Interviewer: The target is a RelE/ParE family plasmid stabilization system protein from Bacillota, or possibly one domain of it: MFSLKLSSPSKEYFENLKTYLLAKFGEKVKKEVLAREEEKLDNLKSFPYLGIKAAKFSELLNGYYVLIDKYEYIFYRVDKKEKIIYIELILSTKEDLIQKIQNYFH

The starting design is a 91-residue minibinder: KKKKKKKKKKKELKKKLKKLIKKAKKKAPEISEEAIETVGNNPEAVEKLIKKVNKVHKIIRKIQKLLKKLDDDDVESVEKEVNEVFEEAYA

Modelled complex:
């Protein structure tokens, strides 16, 4: 079982998501969405290679993986030796993917 | 008798897991192929990719539910097998 470490931008993404969901949709929707996010990360702990190789989107992402769904892209890397997943960047599907990747990964 | 019933139930569980893993092995390569087509920001290609990803994630959720009914050694074995499916499909 892998452990999971979130980057500072990824932690900020979830805090912003919590605030947004509460303000826009209320506590019930917020709890449901956050539970789905937690399940997604739990699946990744069991199956670190569930994401595709992110280099398909940009050469800057060589060595990274991306987990994709309707709402977000989760960019991460896998330390197989230490059994750690590093969540590097999480982007909403509504964001400019190319610009955000370049700003974070160069 | 309890041991026989438990052993039969475990065997059925592993049989269900093998079917789900086989499904994942068939569908996972389609995701890798479809991802290449999204480079041009084609909304239709992106939607097709998401649909294929959702199908695989549904299978993974079913596998996770069944794994909760197995002991740690069996869980580790299944997790290794599933990860190999994705490592091969996304190579």
């Amino acid at each position: 079982m892998f452990s999971l470490k979130l980057s500072s931008p990824s932690k900020e993404y979830f805090e912003n998501l919590k605030t947004y969901l509460l303000a826009k949709f209320g506590e019930k929707v917020k709890k449901e969405v956050l539970a789905r996010e937690e399940e997604k990360l739990d699946n990744l702990k069991s199956f670190p290679y569930l994401g595709i190789k992110a280099a398909k989107f940009s050469e800057l992402l060589n060595g990274y993986y991306v987990l994709i769904d309707k709402y977000e892209y989760i960019f991460y890397r896998v330390d197989k030796k230490e059994k750690i997943i590093y969540i590097e960047l999480i982007l909403s599907t509504k964001e400019d993917l190319i610009q955000k990747i370049q700003n974070y990964f160069h | 008798k309890k041991k026989k019933k438990k052993k039969k139930k475990k065997k059925e569980l592993k049989k269900k897991l093998k079917k789900l893993i086989k499904k994942a092995k068939k569908k996972a390569p389609e995701i890798s192929e479809e991802a290449i087509e999204t480079v041009g920001n084609n909304p239709e290609a992106v939607e097709k990719l998401i649909k294929k990803v959702n199908k695989v994630h549904k299978i993974i959720r079913k596998i996770q539910k069944l794994l909760k009914k197995l002991d740690d050694d069996d869980v580790e074995s299944v997790e290794k097998e599933v990860n190999e499916v994705f490592e091969e499909a996304y190579a």

Where do they meet?

Designer: The site centres on the target's loop from Phe47 to Lys53, flanked by helical residues such as Asn43, Ser46 and Lys56 and a strand carrying Leu67 and Ile68. The binder presents mainly its second and third helices. All structures and binding changes here are computational predictions, not observations.

Interviewer: What does Q64R+L67F do, in the second helix?

Designer: It gives a better predicted binder and becomes the parent sequence, the best so far, on which further substitutions are made. Arg64 keeps the glutamine's hydrogen bonds to the target's Asn43 and Ser46 and also reaches Asp42. Phe67 rests against target Phe47, which the leucine only grazed. Aromatic rings pair well, though either substitution could supply the gain.

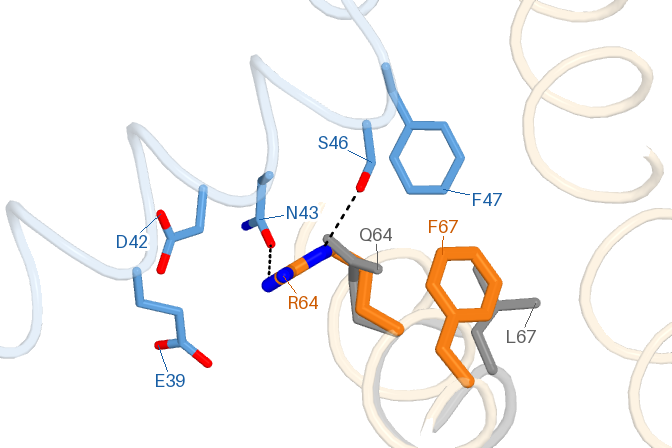
Q64R+L67F near target Asp42, Asn43, Ser46 and Phe47, with old side chains gray, new ones orange and target residues blue. Throughout, dashed lines are the polar contacts of just the one model drawn; the text follows the consensus of the predictions, so the two can differ.

Interviewer: And S32Q+L49M?

Designer: Predicted binding is weaker, so both are dropped. Gln32, in the first helix, leans on the target's Lys56, and Met49, in the second, on its Ile68. The original residues hardly reached those partners, so the closer contact leaves the loss unexplained.

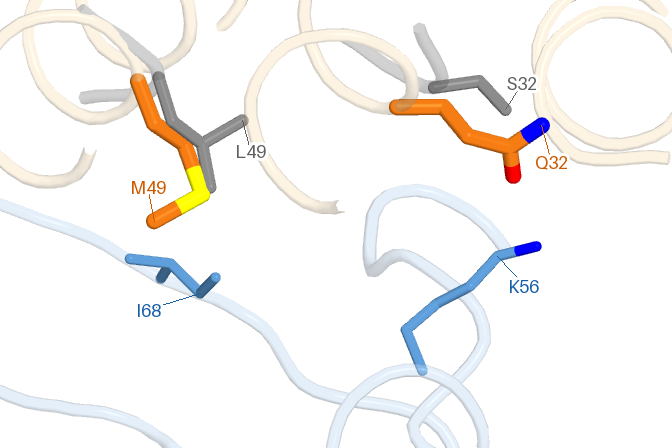
S32Q+L49M with target Lys56 and Ile68.

Interviewer: What about V82L+F86G+E87F, in the third helix?

Designer: That is a far poorer predicted binder, with no reliable placement on the target. In the parent sequence, Val82 touches target Phe47, Phe86 covers Tyr49 and Leu50, and Glu87 lies against Tyr49 while forming a salt bridge to Lys80. Glycine removes a large hydrophobic side chain and tends to destabilize helices, making F86G a plausible but unproven cause.

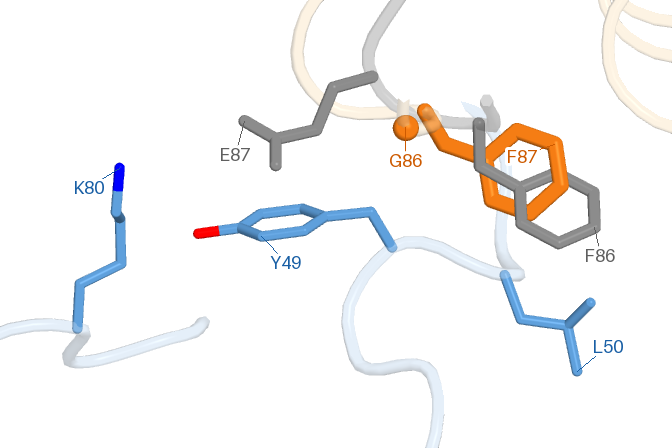
F86G and E87F beside target Tyr49, Leu50 and Lys80.

Interviewer: How does E79D+E87I fare?

Designer: Predicted binding is again much weaker, and the pose too uncertain to read. The binder's Glu79 hydrogen-bonds to target Ser46, and the shorter aspartate may fall short. Isoleucine at 87 gives up the salt bridge and puts a branched side chain next to target Tyr49. Either could be responsible.

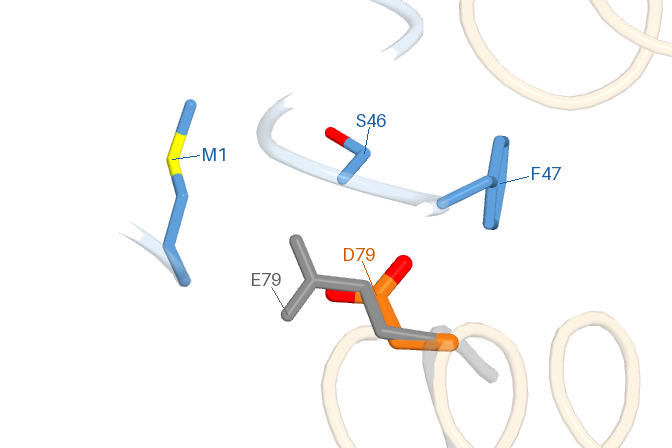
E79D near target Met1, Ser46 and Phe47.

Interviewer: What happens with S32N+I60A?

Designer: Predicted binding is stronger, and both enter the parent sequence. Asn32 hydrogen-bonds to the target's Lys56. Ala60, in the second helix, loses the isoleucine's contact with target Asn43 but still meets Phe47. The binder's Ile63 now reaches that ring too, and its Asn83 bonds to the backbone of target Tyr49, although Arg64 loses its bond to target Ser46. The smaller residue may let the helices settle differently.

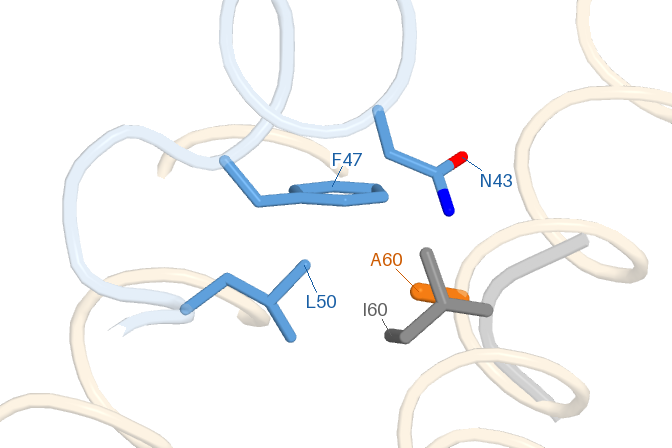
I60A with target Asn43, Phe47 and Leu50.

Interviewer: And K1L+K69H?

Designer: Predicted binding is essentially unchanged, and the parent sequence stays. Neither the binder's first residue nor position 69 in its second helix has a lasting contact with the target, before or after.

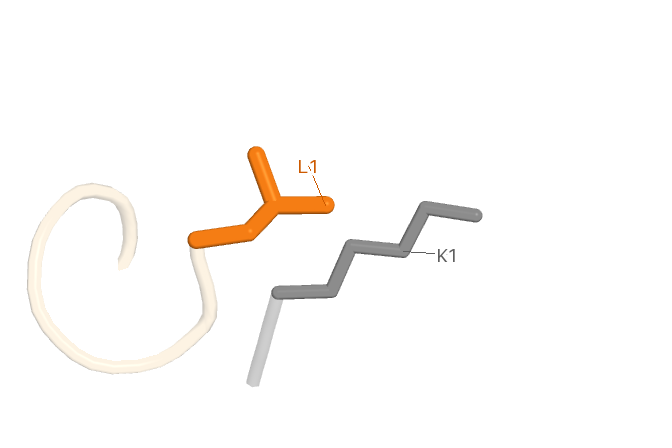
K1L, with no target residue close enough to draw.

Interviewer: What comes of K27L+E87Q?

Designer: A better predicted binder, which becomes the parent sequence. Position 27, in the first helix, stays clear of the target. Gln87 still lies against target Tyr49 but loses the salt bridge to Lys80, so that bridge appears dispensable. Elsewhere, the binder's Arg61 gains a backbone hydrogen bond with target Asn43, while its Tyr90 loses contact with target Leu50. These shifts don't clearly explain the gain.

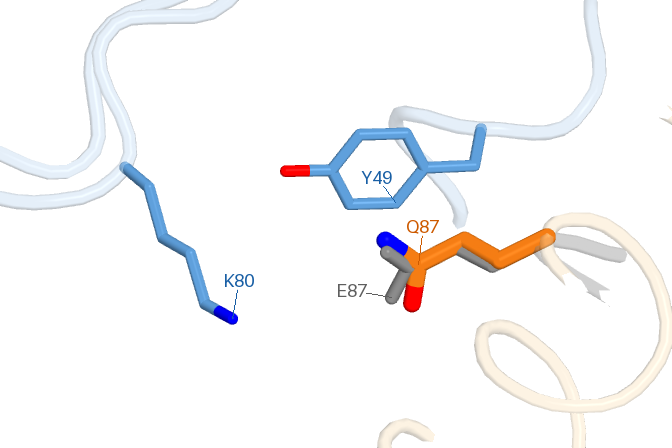
E87Q beside target Tyr49 and Lys80.

Interviewer: What about L13A+A35V, in the first helix?

Designer: The variant is a comparable predicted binder and isn't kept. Position 13 is away from the interface. Val35 fits more closely than alanine against the target's Ile52 and Lys56, with no evident benefit.

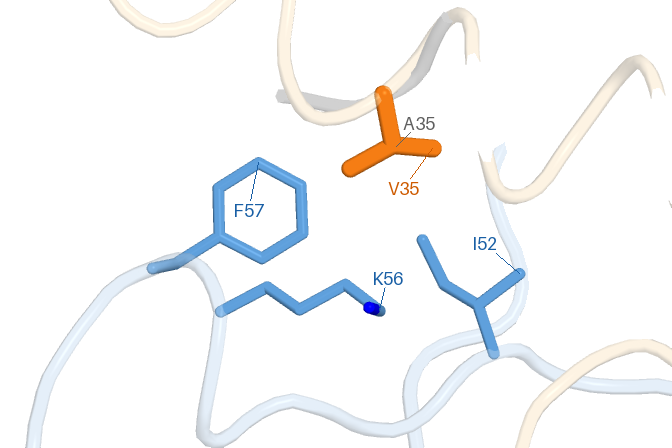
A35V near target Ile52, Lys56 and Phe57.

Interviewer: And A35Q+R64K+Y90L?

Designer: Predicted binding is far weaker. Gln35 touches the target's Ile52 and Lys56. Lys64 forms a salt bridge with target Asp42 but abandons the arginine's contacts with Asn43 and Phe47. Leu90, at the end of the third helix, meets target Leu50 instead of Gly51 and Ile52. Backbone hydrogen bonds involving target Asn43 and Tyr49 also disappear, so the cost may be spread across the interface.

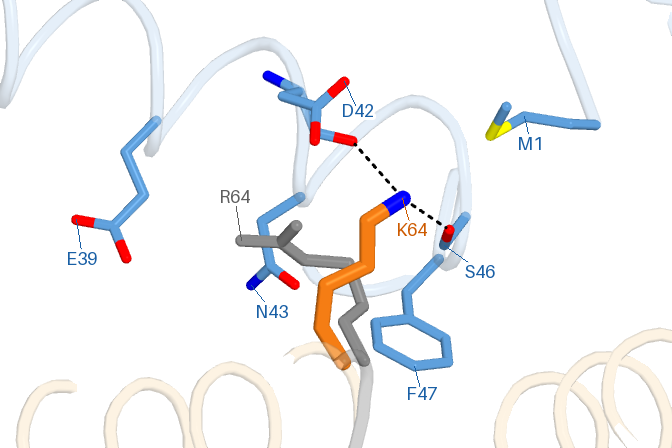
R64K among target Asp42, Asn43, Ser46 and Phe47.

Interviewer: What does I50V+V53L do, in the second helix?

Designer: It leaves predicted binding about level, so neither is retained. The shorter Val50 keeps the target's Asp69 but loses Lys70, while the longer Leu53 makes fuller contact with its Ile68. The effects may be small, or may cancel.

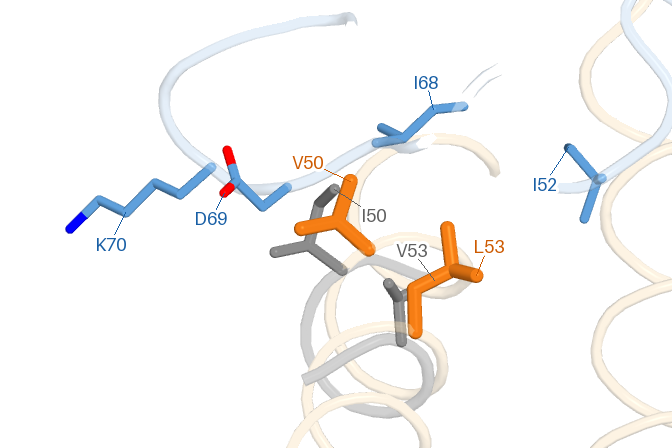
I50V+V53L with target Ile68, Asp69 and Lys70.

Interviewer: And K8L+V53M?

Designer: There is no appreciable change in predicted binding, and the parent sequence stands. Position 8, in the first helix, doesn't engage the target. Met53 reaches target Leu67, whereas valine only brushed Ile68. Position 53 seems to accept several hydrophobic shapes.

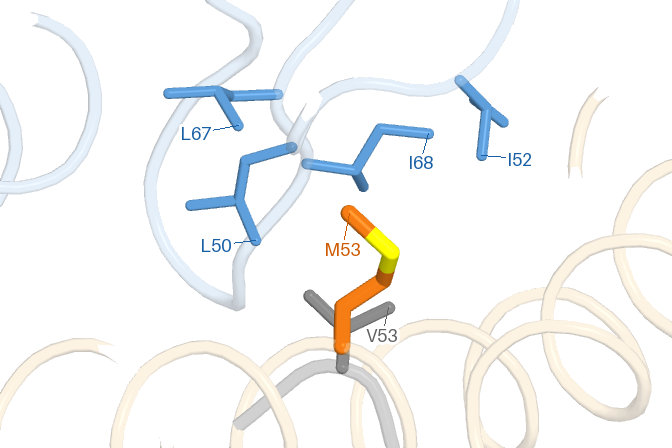
V53M near target Leu50, Ile52, Leu67 and Ile68.

Interviewer: How about N32Y+R61N?

Designer: This variant is a poorer predicted binder. Tyr32 keeps a hydrogen bond to the target's Lys56 and lies along it. Asn61, in the second helix, still bonds to target Asn43, but the binder's His57 loses its backbone bond with that residue. That loss might matter, though the contacts offer no clear cause.

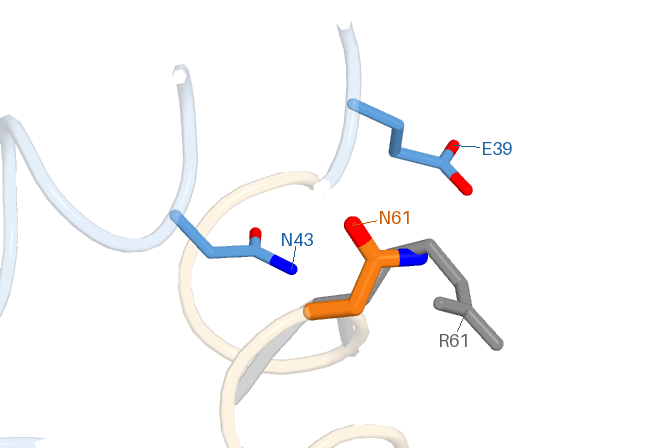
R61N beside target Glu39 and Asn43.

Interviewer: What is the outcome of I31L+N32F+Y90W?

Designer: Much weaker predicted binding. Leu31 loses a faint contact with the target's Ile52. Phe32 touches target Lys56 but has no polar group to hydrogen-bond with it. Trp90 actually adds contacts, bonding to the backbone of target Tyr49 and Gly51 and reaching Lys53, while the binder's Arg61 loses its bond with target Asn43. The missing bonds may outweigh the additions, but no substitution is isolated.

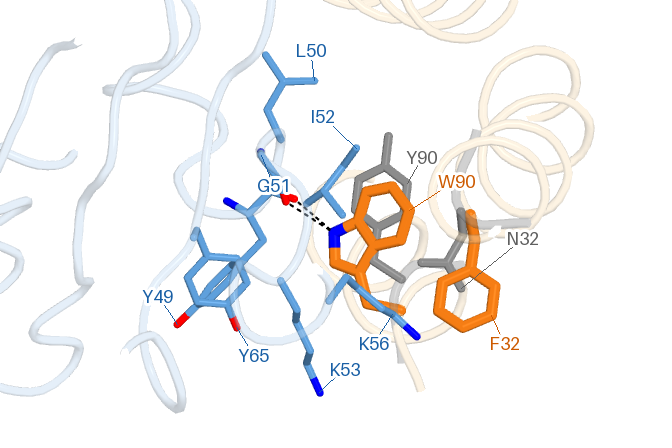
N32F and Y90W with target Tyr49, Gly51, Ile52, Lys53 and Lys56.

Interviewer: And A35S+I50Q?

Designer: Predicted binding holds roughly steady, so these aren't carried forward. Ser35 hydrogen-bonds to the target's Lys56. Gln50 keeps the isoleucine's contacts with target Asp69 and Lys70 and adds a bond to the Lys70 backbone. Such bonds may merely replace ones those groups would make with water.

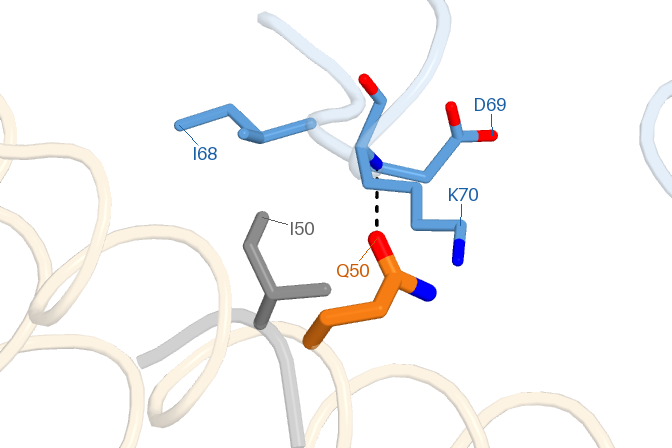
I50Q alongside target Ile68, Asp69 and Lys70.

Interviewer: What about R61N+Y90L?

Designer: It makes a far poorer predicted binder. Asn61 bonds to the target's Glu39 in place of Asn43, and Leu90 again trades target Gly51 and Ile52 for Leu50. The binder's Arg64 loses target Phe47, and its Asn83 loses the bond to the Tyr49 backbone. Both variants carrying Leu90 suffer heavily, which suggests leucine suits this loop badly, although Asn61 has also appeared in a weaker variant.

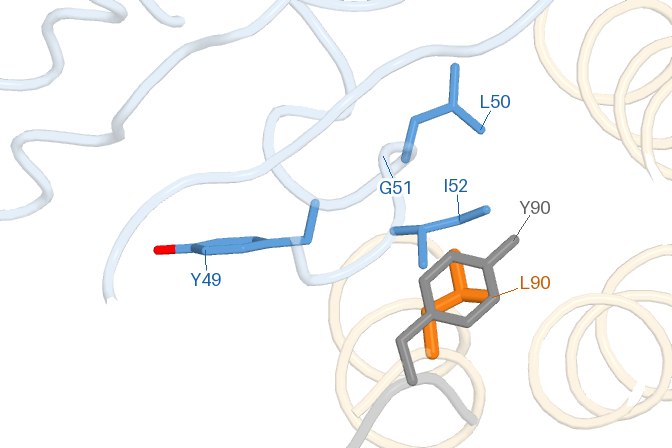
Y90L against target Tyr49, Leu50, Gly51 and Ile52.

Interviewer: How does E37A+V53M+H57M turn out?

Designer: Predicted binding is stronger, and all three join the parent sequence. Ala37, in the first helix, is off the interface, and Met53 lightly touches several target residues, including Leu50 and Leu67. Met57 keeps the histidine's backbone bond with target Asn43 and its contact with Leu67, gives up Leu50, and now lies along Lys40 and Asn43. The binder's Val56 and Tyr90 pick up target Leu50. Since V53M made little difference alongside K8L, the flexible, nonpolar Met57 is a likely contributor, though it never appears alone.

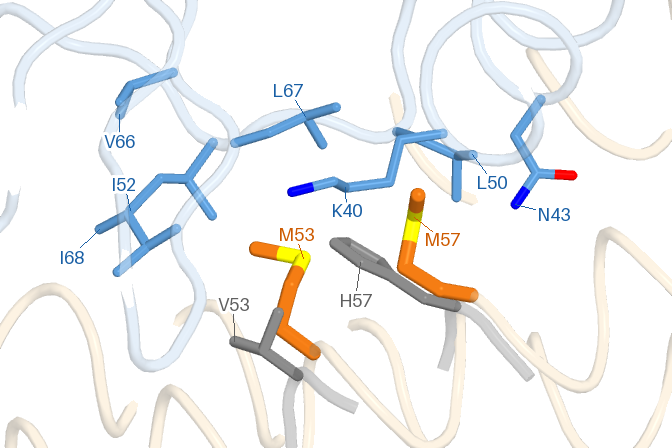
V53M and H57M among target Lys40, Asn43, Leu50, Leu67 and Ile68.

Interviewer: And L49I+Y90N?

Designer: The result is a poorer predicted binder. Ile49 sits more firmly against the target's Ile68. Asn90 hydrogen-bonds to the backbone of target Tyr49, Gly51 and Lys53, but loses the tyrosine's bond to Leu50 and its ring contact with Gly51 and Ile52. The binder's Asn83 also loses its bond to target Tyr49. Which change costs more is unclear.

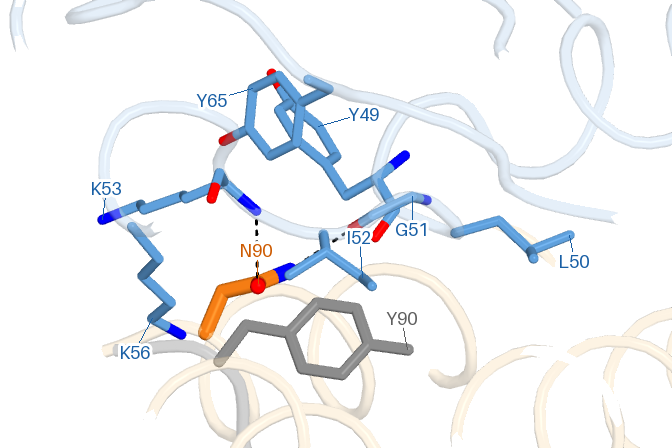
Y90N beside the target loop from Tyr49 to Lys53.

Interviewer: What does L49R+E79K do?

Designer: Predicted binding is weaker here too. Arg49 brings a charge next to the target's hydrophobic Ile68. Lys79 still touches target Ser46 but loses the glutamate's hydrogen bonds to it and to the Met1 backbone. Lysine's side chain cannot accept hydrogen bonds, which may explain part of the loss.

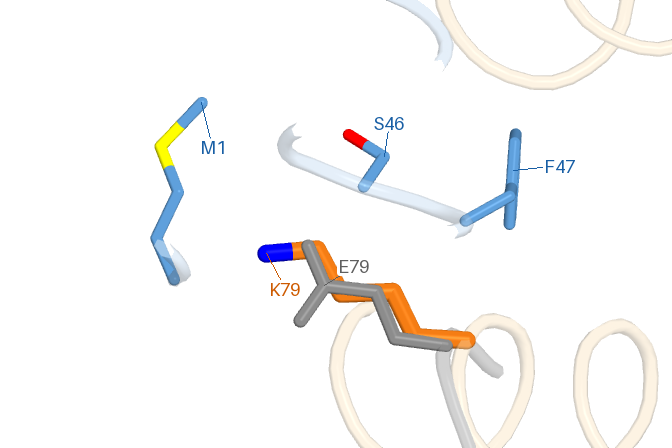
E79K with target Met1, Ser46 and Phe47.

Interviewer: And V46L+Y90N?

Designer: Predicted binding is about the same, so the parent sequence remains. Leu46, in the second helix, just reaches the target's Ile68 and Tyr73, where valine made no lasting contact. Asn90 bonds to the backbone of target Gly51 and Lys53, while the binder's Ile31, Leu49 and Met53 close in on target Ile52. Asparagine can therefore be tolerated at 90. Perhaps L49I caused the earlier loss, or V46L compensates here.

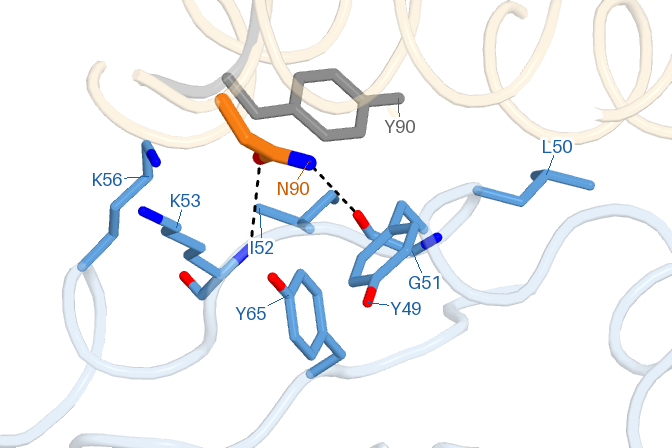
Y90N near target Gly51, Ile52 and Lys53.

Interviewer: Which design is best overall?

Designer: The one carrying K27L+S32N+E37A+V53M+H57M+I60A+Q64R+L67F+E87Q, a far better predicted binder than the start, with a confidently modelled interface: KKKKKKKKKKKELKKKLKKLIKKAKKLAPEINEEAIATVGNNPEAVEKLIKKMNKVMKIARKIRKLFKKLDDDDVESVEKEVNEVFQEAYA

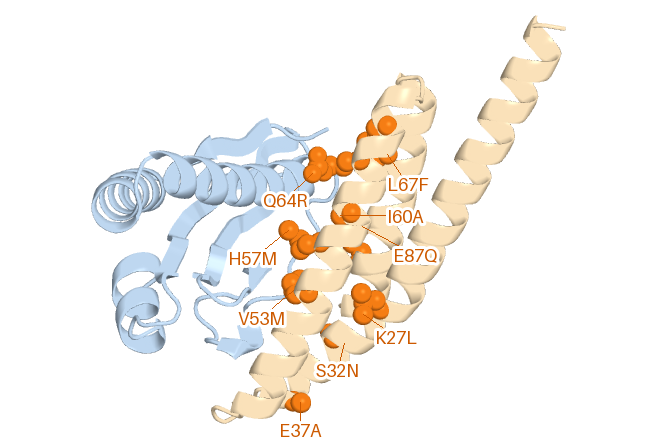
The final complex, with the target pale blue, the binder pale orange and side chains that differ from the start as orange spheres.

Interviewer: So what does this target want from a binder?

Designer: The predictions favor a largely hydrophobic cradle for the target's Phe47, made from the binder's small Ala60 together with Ile63, Arg64, Phe67 and Val82. The rest of that target loop is covered by the binder's Val56 and aromatic Phe86 and Tyr90, with neutral, polar Gln87 against target Tyr49.

Around this core, they favor well-placed polar groups: Glu79 for the target's Ser46 and Met1, Asn83 for the backbone of its Ser46 and Tyr49, and a long Arg64 that bonds to its Asn43 and pairs with its Glu39. The binder's flexible Met57 spans target Lys40, Asn43 and Leu67. Binder positions 50 and 53 look more permissive.

The predictions argue against glycine at binder position 86, leucine at 90, asparagine at 61, lysine at 64, aromatics at 32, bulky hydrophobics at 87, and shortening or reversing the charge of Glu79. Every replacement of the binder's Leu49 also comes with weaker predicted binding. These substitutions all arrive with others, so each warning is an inference. Extra contacts at the rim often bring no predicted gain, so keeping the fit around the target's Asn43 and Phe47 loop comes first.